# Nanobody substitutions at an interface with CheW

The target was the bacterial chemotaxis protein CheW.

Target sequence: MTDEKKSAEIVQLVVAELSREEYGIPITQVQEIIKIPEITRIPNMPEFIEGVINLRGKIIPIIDLRKRFKLTQKQKDEEARIVITTIGGQPVGLVADSVSEVIRLSAEAIDPVPSVISHINSEYLSGVGKLDKRIIILLNMEKVLNDLEKNSLRRIERETTAETESNG

Starting nanobody, numbered sequentially along the chain: QVQLQESGGGLVQAGGSLRLSCAASGNIDAFYFMGWYRQAPGKEREFVAAILDDGKTLYADSVKGRFTISRDNAKNTVYLQMNSLKPEDTAVYYCASGLGAYWGQGTQVTVSS

Computed backbone of the complex, before any changes:
Amino acid sequence: MTDEKKSAEIVQLVVAELSREEYGIPITQVQEIIKIPEITRIPNMPEFIEGVINLRGKIIPIIDLRKRFKLTQKQKDEEARIVITTIGGQPVGLVADSVSEVIRLSAEAIDPVPSVISHINSEYLSGVGKLDKRIIILLNMEKVLNDLEKNSLRRIERETTAETESNG
Amino acid sequence: QVQLQESGGGLVQAGGSLRLSCAASGNIDAFYFMGWYRQAPGKEREFVAAILDDGKTLYADSVKGRFTISRDNAKNTVYLQMNSLKPEDTAVYYCASGLGAYWGQGTQVTVSS
């Protein structure tokens, strides 16, 4: 693939707010956006794993991005949302302070992650988009969880799916 | 399975209005993220608008202020009110739903000068 033919690419991003920063999630990876329901805690998981929810019979793990990114914790209010995305081929919910809009960025408006964002592992991020005077931090869905964490979530999803199929 | 059926497309002059409807059937437990996408000839499908089950809405920049999405949970139906239509809004409009990215068959909207 030649780089000279990519100048017209547009990505649409769901903008989620987290600690006064704007994070972008590709709209094609967003399955649902819901209010935070009662979350069932799973013992022996890392602290950033809030637990699971049952969404129409499907068990979906929920990640607290403030904890994952080691940001200051705050009490969730009525603006808080779970953005259900796909990570490692399975649905995963991400807690955000709010979800405000969908924006369009050209690939040319996306720069590499600057090292000044030192409290967040740059592998969790795929770039930084500029829109007017706003900075949109793009999440790298494939890197927000490490391989061990992905395998743990696949086990939960697989076990739930296998239970459903064995009844048929 | 979820089935989505769009209606309300047609031909309209620039500056005019149309209202699209999307009726959902099948497993009708609440769809938390219902939305509209569109695809113009020779272009990739793009997001237009979405509505959550509590009424919160999201819009693409290009339609904000002109389009309004709404839903009737009792009818499992989502509406897209399109005002101040422009020739650039000409496309096939698709309804889409929650987990699993279900799609309708699409409805043609043509905006003439």
């Amino acid at each position: 693939m030649t780089d000279e033919k990519k100048s017209a690419e547009i990505v649409q991003l769901v903008v989620a707010e987290l600690s006064r920063e704007e994070y972008g999630i590709p709209i094609t990876q967003v399955q649902e956006i819901i209010k935070i329901p009662e979350i069932t805690r799973i013992p022996n998981m890392p602290e950033f794993i809030e637990g699971v929810i049952n969404l129409r019979g499907k068990i979906i793990p929920i990640i607290d991005l403030r904890k994952r990114f080691k940001l200051t914790q705050k009490q969730k209010d009525e603006e808080a949302r779970i953005v259900i995305t796909t990570i490692g081929g399975q649905p995963v919910g991400l807690v955000a302070d709010s979800v405000s809009e969908v924006i369009r960025l050209s690939a040319e408006a996306i720069d590499p992650v600057p090292s000044v964002i030192s409290h967040i592992n740059s592998e969790y991020l795929s770039g930084v988009g500029k829109l007017d005077k706003r900075i949109i931090i793009l999440l790298n869905m494939e890197k927000v969880l490490n391989d061990l964490e992905k395998n743990s979530l696949r086990r939960i999803e697989r076990e739930t799916t296998a239970e459903t199929e064995s009844n048929g | 399975q979820v089935q989505l059926q769009e209606s309300g497309g047609g031909l309209v002059q620039a500056g005019g209005s149309l209202r699209l409807s999307c009726a959902a059937s099948g497993n009708i437990d609440a769809f938390y993220f219902m939305g509209w996408y569109r695809q113009a000839p020779g272009k990739e499908r793009e997001f237009v608008a979405a509505i959550l089950d509590d009424g919160k809405t999201l819009y693409a920049d290009s339609v904000k202020g002109r389009f309004t999405i709404s839903r009737d949970n009792a009818k499992n139906t989502v509406y897209l009110q399109m005002n101040s239509l422009k020739p650039e809004d000409t496309a096939v409009y698709y309804c889409a739903s929650g987990l699993g990215a279900y799609w309708g068959q699409g409805t043609q909207v043509t905006v003439s000068s």

All structures and binding changes below were predicted by a model, and none was measured.

## Round 1: Tyr32Lys

Tyr32Lys, in CDR1, ranked about level with the starting design, which remained the parent. The tyrosine had rested against target Glu32, Ile34 and Leu55, whereas lysine only grazed Glu32. Elsewhere, binder Tyr59 gained a backbone hydrogen bond with target Val102. Either the ring contributed little or the new bond offset its loss.

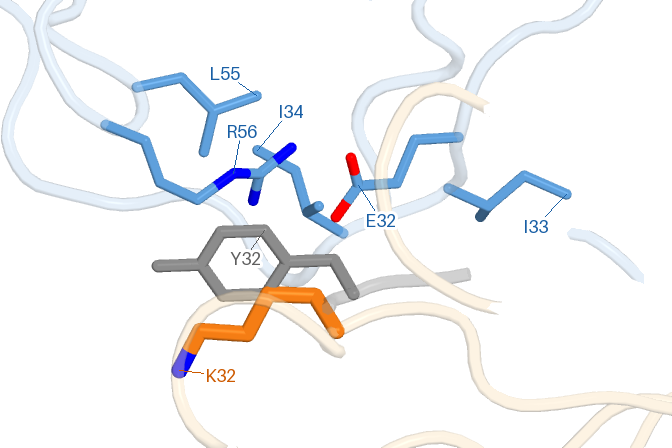
Tyr32Lys near target Glu32, Ile34 and Leu55, with the old side chain gray, the new one orange and target residues blue. Dashes in these pictures mark polar contacts in a single prediction; the text goes by what most predictions agree on, which may be fewer bonds.

## Round 2: Leu52Phe/Gly100Pro

Leu52Phe/Gly100Pro produced a large predicted loss and was dropped. In the parent, CDR2 Leu52 lay against target Ile33, and CDR3 Gly100 brushed target Gln31. The model could not place the variant confidently. A bulky ring may have crowded the interface, or proline may have restricted the loop, but the effects were not separated.

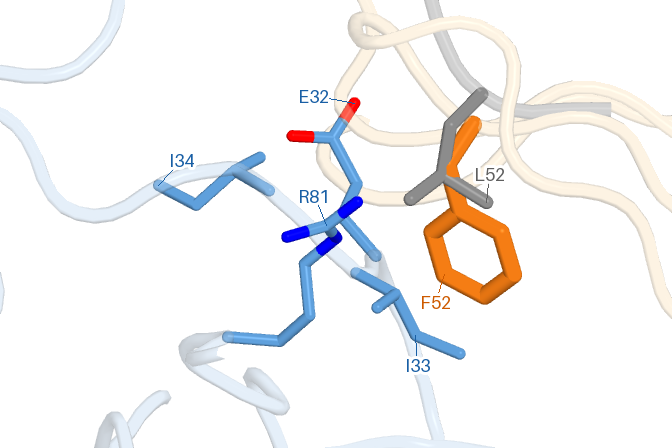
Leu52Phe overlaid on the parent's pose, beside target Glu32, Ile33, Ile34 and Arg81.

## Round 3: Asp54Thr/Gly98Tyr

With Asp54Thr/Gly98Tyr the design ranked far worse, and the parent stayed. CDR2 Asp54 had contacted target Lys35 and formed a salt bridge with target Arg81, while CDR3 Gly98 lightly touched target Gln31 and Glu32. No reliable pose emerged. Losing the negative charge and putting a large ring in place of glycine were both plausible causes.

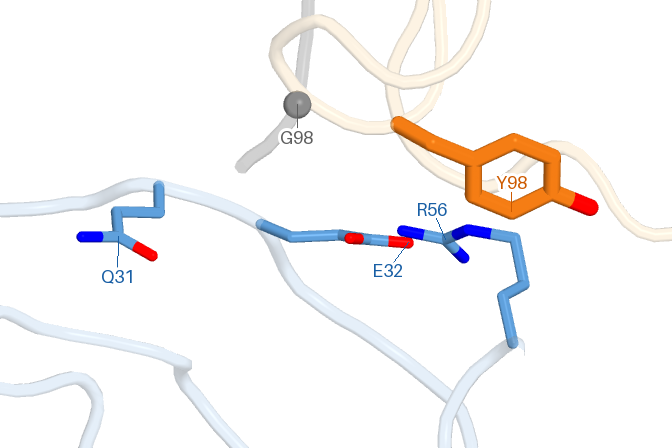
Gly98Tyr with target Gln31, Glu32 and Arg56.

## Round 4: Phe33Val

Phe33Val left the ranking essentially unchanged and was not kept. The CDR1 phenylalanine had leaned on target Glu32. Valine held that contact and also reached target Ile33, as binder Leu99 now did. A small branched side chain appeared sufficient here.

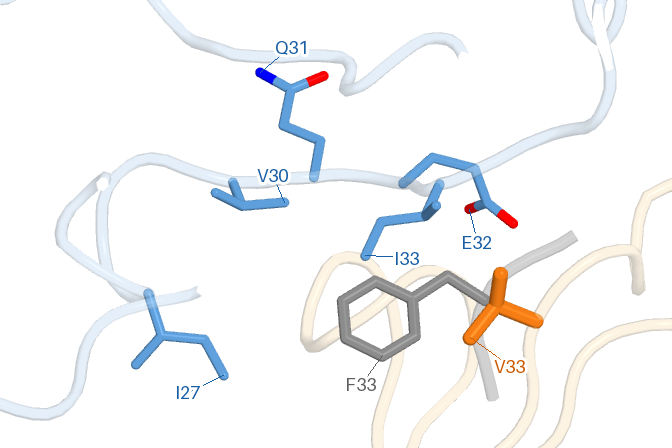
Phe33Val beside target Gln31, Glu32 and Ile33.

## Round 5: Thr57Arg

The modelled interface improved with Thr57Arg, and this variant became the parent. Neither side chain at this CDR2 position made a consistent contact with CheW. Binder Tyr59 gained a backbone hydrogen bond with target Val102, while binder Tyr32 lost contact with target Ile34. The effect may have been indirect, although the same bond had appeared in round 1 without a gain, so the contacts did not fully explain it.

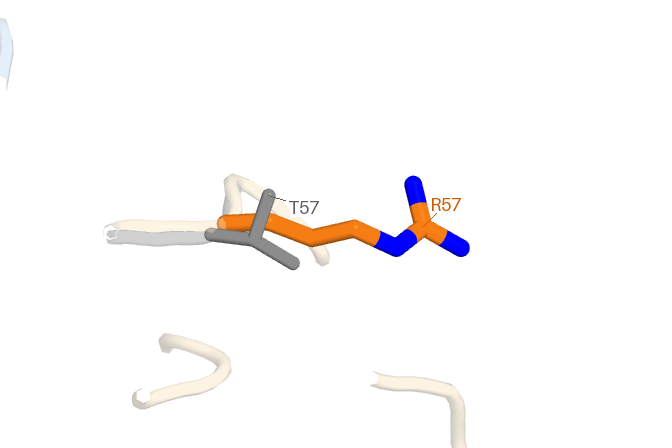
Thr57Arg, with no target residue near enough to be drawn.

## Round 6: Asp29Glu/Leu58Val/Tyr59Ala/Gly98Tyr

Asp29Glu/Leu58Val/Tyr59Ala/Gly98Tyr made the nanobody much less likely to bind, by the model, and was discarded. In the parent, Leu58 sat against target Val99, and the Tyr59 backbone paired with target Val102. Binder Asp29 only skimmed target Arg56, as Gly98 did target Gln31 and Glu32.

The variant had no dependable pose. Gly98Tyr had now appeared in two such variants, which cast suspicion on it, though trimming the CDR2 side chains could also have been responsible.

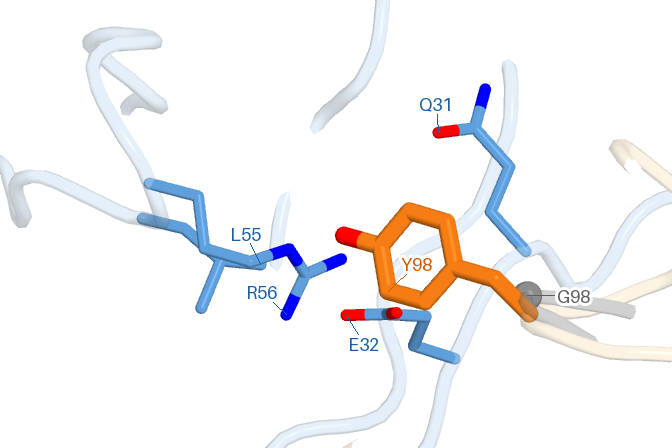
Gly98Tyr overlaid on the parent's pose, near target Gln31, Glu32, Leu55 and Arg56.

## Round 7: Lys56Phe/Leu99Phe

Lys56Phe/Leu99Phe ranked better, and both substitutions were carried forward. CDR2 Lys56 had formed a salt bridge with target Glu79 and a hydrogen bond to the backbone of target Val99, but its positive charge lay close to that of target Arg81. Phenylalanine instead packed against Arg81 and Val99.

In CDR3, Phe99 kept the leucine's contacts with target Val30, Gln31 and Glu32 and extended to Ile27 and Ile33. Binder Leu58 picked up target Glu101 and Val102, while binder Leu52 loosened from target Ile33. Relief of charge repulsion and broader nonpolar contact were both reasonable explanations, and neither substitution could be credited alone.

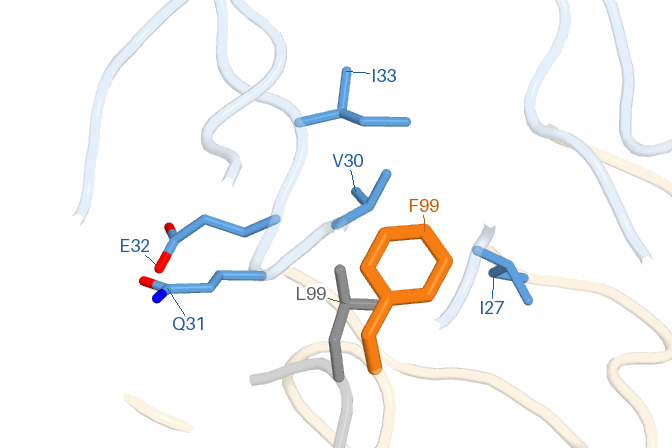
Leu99Phe among target Ile27, Val30, Gln31, Glu32 and Ile33.

## Round 8: Ile28Pro/Phe31Leu/Phe33Val/Leu52Met

Ile28Pro/Phe31Leu/Phe33Val/Leu52Met brought a predicted gain and became the parent. CDR1 positions 28 and 31 had no stable contact with CheW before or after. Binder Phe33 had touched target Ile33, whereas Val33 met target Glu32, and Met52 settled against Ile33, which the leucine had only grazed.

Binder Phe56 also reached target Ile33, Leu58 reached target Val14, and framework Glu46 packed against target Arg104. In exchange, binder Asp54 lost its salt bridge with target Arg81, and Phe99 left target Glu32 and Ile33. Flexible methionine beside a smaller valine may have let CDR2 fit more closely, but the four changes were assessed together.

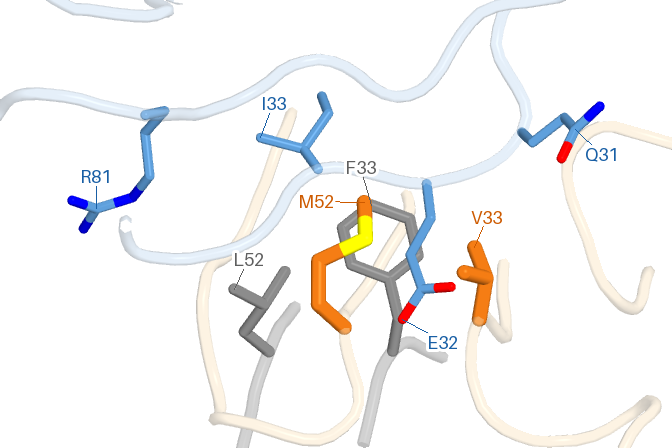
Leu52Met and Phe33Val with target Gln31, Glu32, Ile33 and Arg81.

## Round 9: Leu58Asn

The modelled interface deteriorated sharply with Leu58Asn, so the parent was retained. Leucine had nestled against target Val14, Glu101 and Val102, and the variant could not be positioned with confidence. Because this substitution came alone, it pointed to a need for hydrophobic packing here. A polar amide would be expected to fit poorly beside the target's valines.

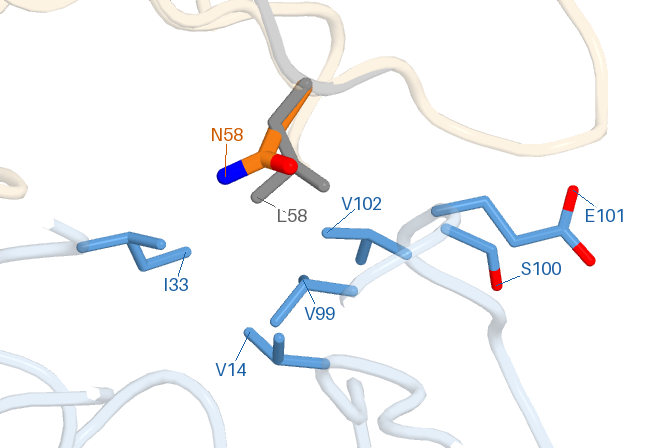
Leu58Asn overlaid on the parent's pose, near target Val14, Glu101 and Val102.

## Round 10: Val33Asn/Asp54Tyr/Phe56Tyr/Phe99Ile

Val33Asn/Asp54Tyr/Phe56Tyr/Phe99Ile ranked far worse and was set aside. Asn33 kept valine's contact with target Glu32 and added a hydrogen bond, and Tyr54 rested on target Lys35, which aspartate had scarcely reached. Tyr56 still met target Ile33 and Arg81 but exchanged packing against Val99 for a bond to its backbone.

Ile99 retained target Gln31 but lost Ile27 and Val30, and binder Leu58 lost target Val14. The new hydrogen bonds apparently did not make up for the reduced nonpolar contact, though no single cause was isolated.

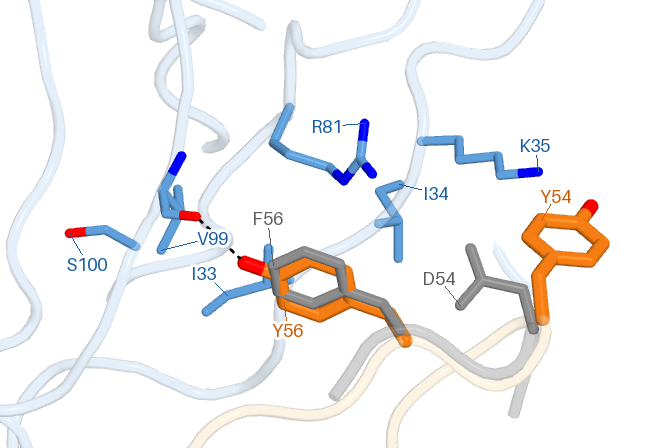
Phe56Tyr and Asp54Tyr beside target Ile33, Lys35, Arg81 and Val99.

## Round 11: Tyr32Glu/Phe99Tyr

A large predicted loss followed Tyr32Glu/Phe99Tyr, and the parent stood. The new glutamate contacted target Arg56, as tyrosine had. Tyr99 kept target Gln31 but shifted from Ile27 and Val30 to Glu32 and Ile33. Binder Glu46 and Leu58 stopped packing against target Arg104 and Val14, respectively. The added hydroxyl may have been unwelcome near nonpolar residues, or the new CDR1 charge may have been costly.

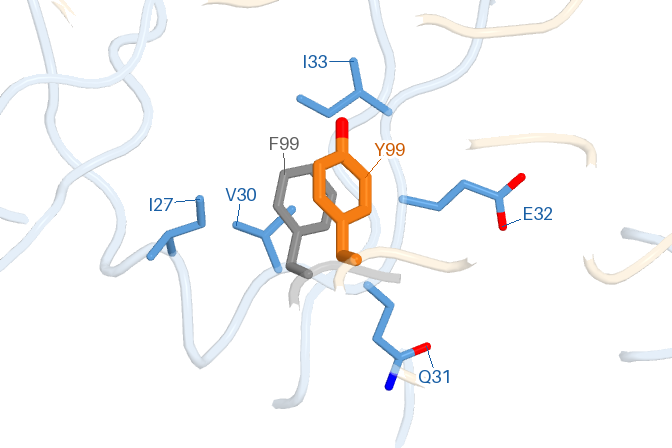
Phe99Tyr with target Ile27, Val30, Gln31, Glu32 and Ile33.

## Round 12: Leu58Ile

Leu58Ile was about as likely to bind as the parent, by the model, and was not adopted. Isoleucine preserved the contacts with target Glu101 and Val102 and touched Ser100 in place of Val14. Set against the asparagine result, this suggested that hydrophobic character mattered more than exact branching or the Val14 contact itself.

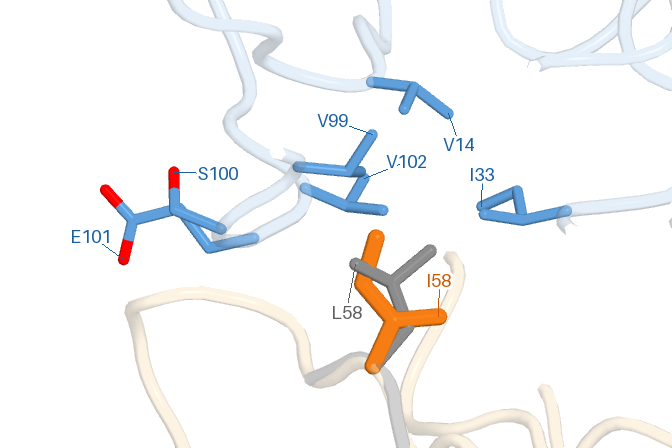
Leu58Ile near target Val14, Ser100, Glu101 and Val102.

## Round 13: Phe99Thr

Phe99Thr made no appreciable difference to the ranking, and the parent kept phenylalanine. Threonine touched target Gln31 but not Ile27 or Val30, and binder Leu58 lost target Val14. Meanwhile, binder Asp53 gained a salt bridge with target Arg56, and binder Asp61 met target Glu101. Those contacts may have compensated. In either case, the model did not require an aromatic ring at position 99.

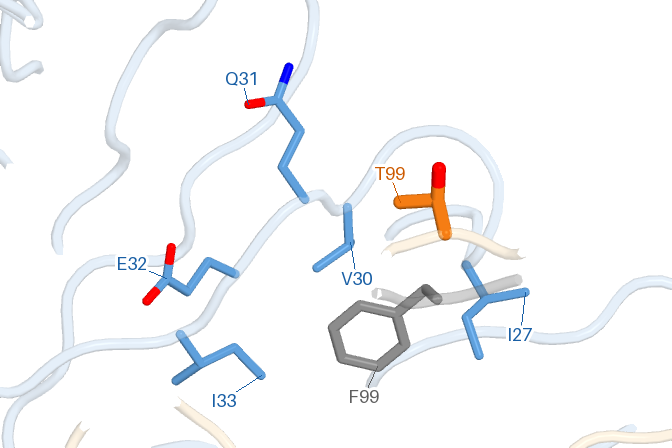
Phe99Thr beside target Ile27, Val30 and Gln31.

## Round 14: Leu31Phe/Val33Phe/Met52Leu/Phe99Leu

Leu31Phe/Val33Phe/Met52Leu/Phe99Leu, which restored four starting residues, ranked far worse and was rejected. Binder position 31 still had no steady partner. Phe33 contacted target Ile33 instead of Glu32, while Leu52 barely reached Ile33 and binder Phe56 lost it. Leu99 gave up target Ile27 but gained Glu32 and a backbone hydrogen bond with Gln31.

Binder Leu58 also lost target Val14, and framework Lys64 lost its bond to the backbone of target Ser100. As in round 8, the pattern suggested that a ring at binder position 33 competed with CDR2 for target Ile33, without proving it.

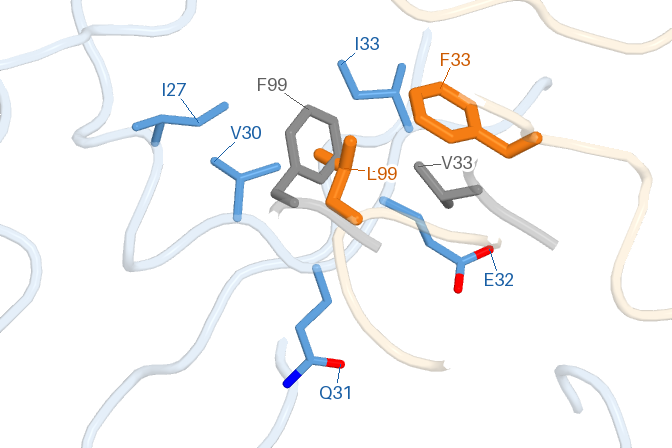
Phe99Leu and Val33Phe with target Ile27, Val30, Gln31, Glu32 and Ile33.

## Round 15: Phe56Lys/Phe99Leu

With Phe56Lys/Phe99Leu the modelled interface deteriorated greatly, leaving the parent in place. The pose shifted. Lys56 lay against target Arg81, bridged to Glu79 and bonded to the Val99 backbone, but lacked the ring's packing against Ile33 and Val99. Leu99 traded target Ile27 for Ile33 and a backbone bond with Gln31.

Binder Asp54 regained its salt bridge with target Arg81, while binder Tyr32, Glu46 and Leu58 lost packing against target Arg56, Arg104 and Val14, respectively. Since threonine had been tolerated at position 99, removal of Phe56 seemed the likelier cause, although it was not tested alone.

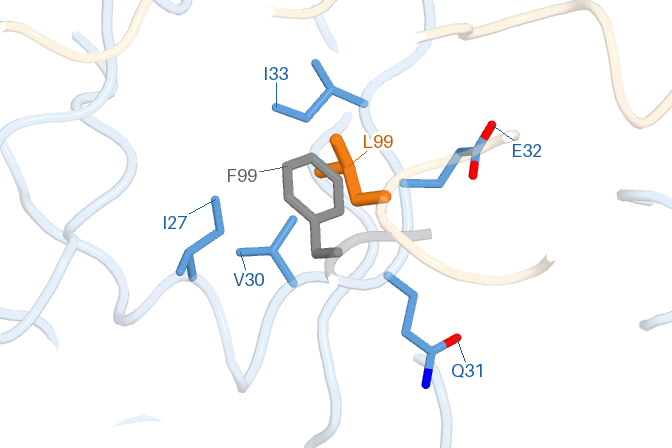
Phe99Leu near target Ile27, Val30, Gln31 and Ile33.

## Final design and what the predictions favored

The best design came from round 8 and ranked far better than the start, with a confidently predicted interface. It carried Ile28Pro/Phe31Leu/Phe33Val/Leu52Met/Lys56Phe/Thr57Arg/Leu99Phe.

Final sequence: QVQLQESGGGLVQAGGSLRLSCAASGNPDALYVMGWYRQAPGKEREFVAAIMDDGFRLYADSVKGRFTISRDNAKNTVYLQMNSLKPEDTAVYYCASGFGAYWGQGTQVTVSS

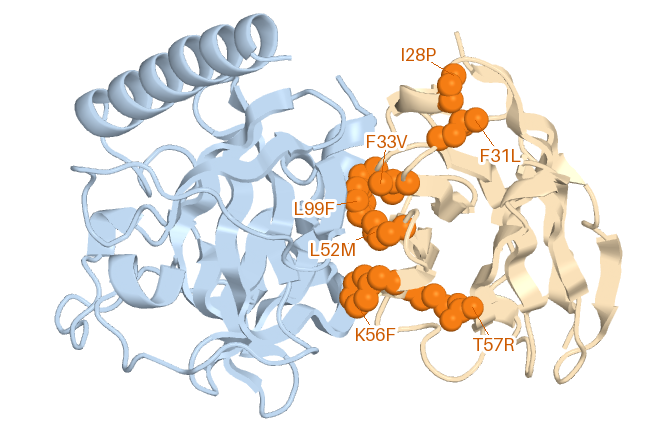
The final complex, with CheW pale blue, the nanobody pale orange and side chains that differ from the start as orange spheres.

The predictions favored a hydrophobic CDR2 face. The clearest preference was for leucine or isoleucine at binder position 58, against target Glu101 and Val102. Phe56 on target Ile33, Arg81 and Val99, Met52 on target Ile33, and a compact Val33 on target Glu32 were favored in combination with other changes. Binder Phe99 covered target Ile27, Val30 and Gln31, though threonine served about as well, and Arg57 helped without a steady contact.

Polar contacts bordered this face. Binder Tyr59 and Asp61 paired with the backbone of target Val102, Arg45 and Phe47 bonded to target Gln12, and Glu46 and Lys64 formed salt bridges with target Arg104 and Glu101, respectively. Phe47 also lay against target Ile27 and Val102. The framework positions were never varied, so their preferences remained untested.

The predictions disfavored polar asparagine at binder position 58, along with combinations that replaced Gly98 or Gly100 with bulky or rigid residues, returned lysine to position 56, or added hydroxyls to the rings at 56 or 99. Extra hydrogen bonds and salt bridges did not rescue variants that gave up the nonpolar packing of Phe56.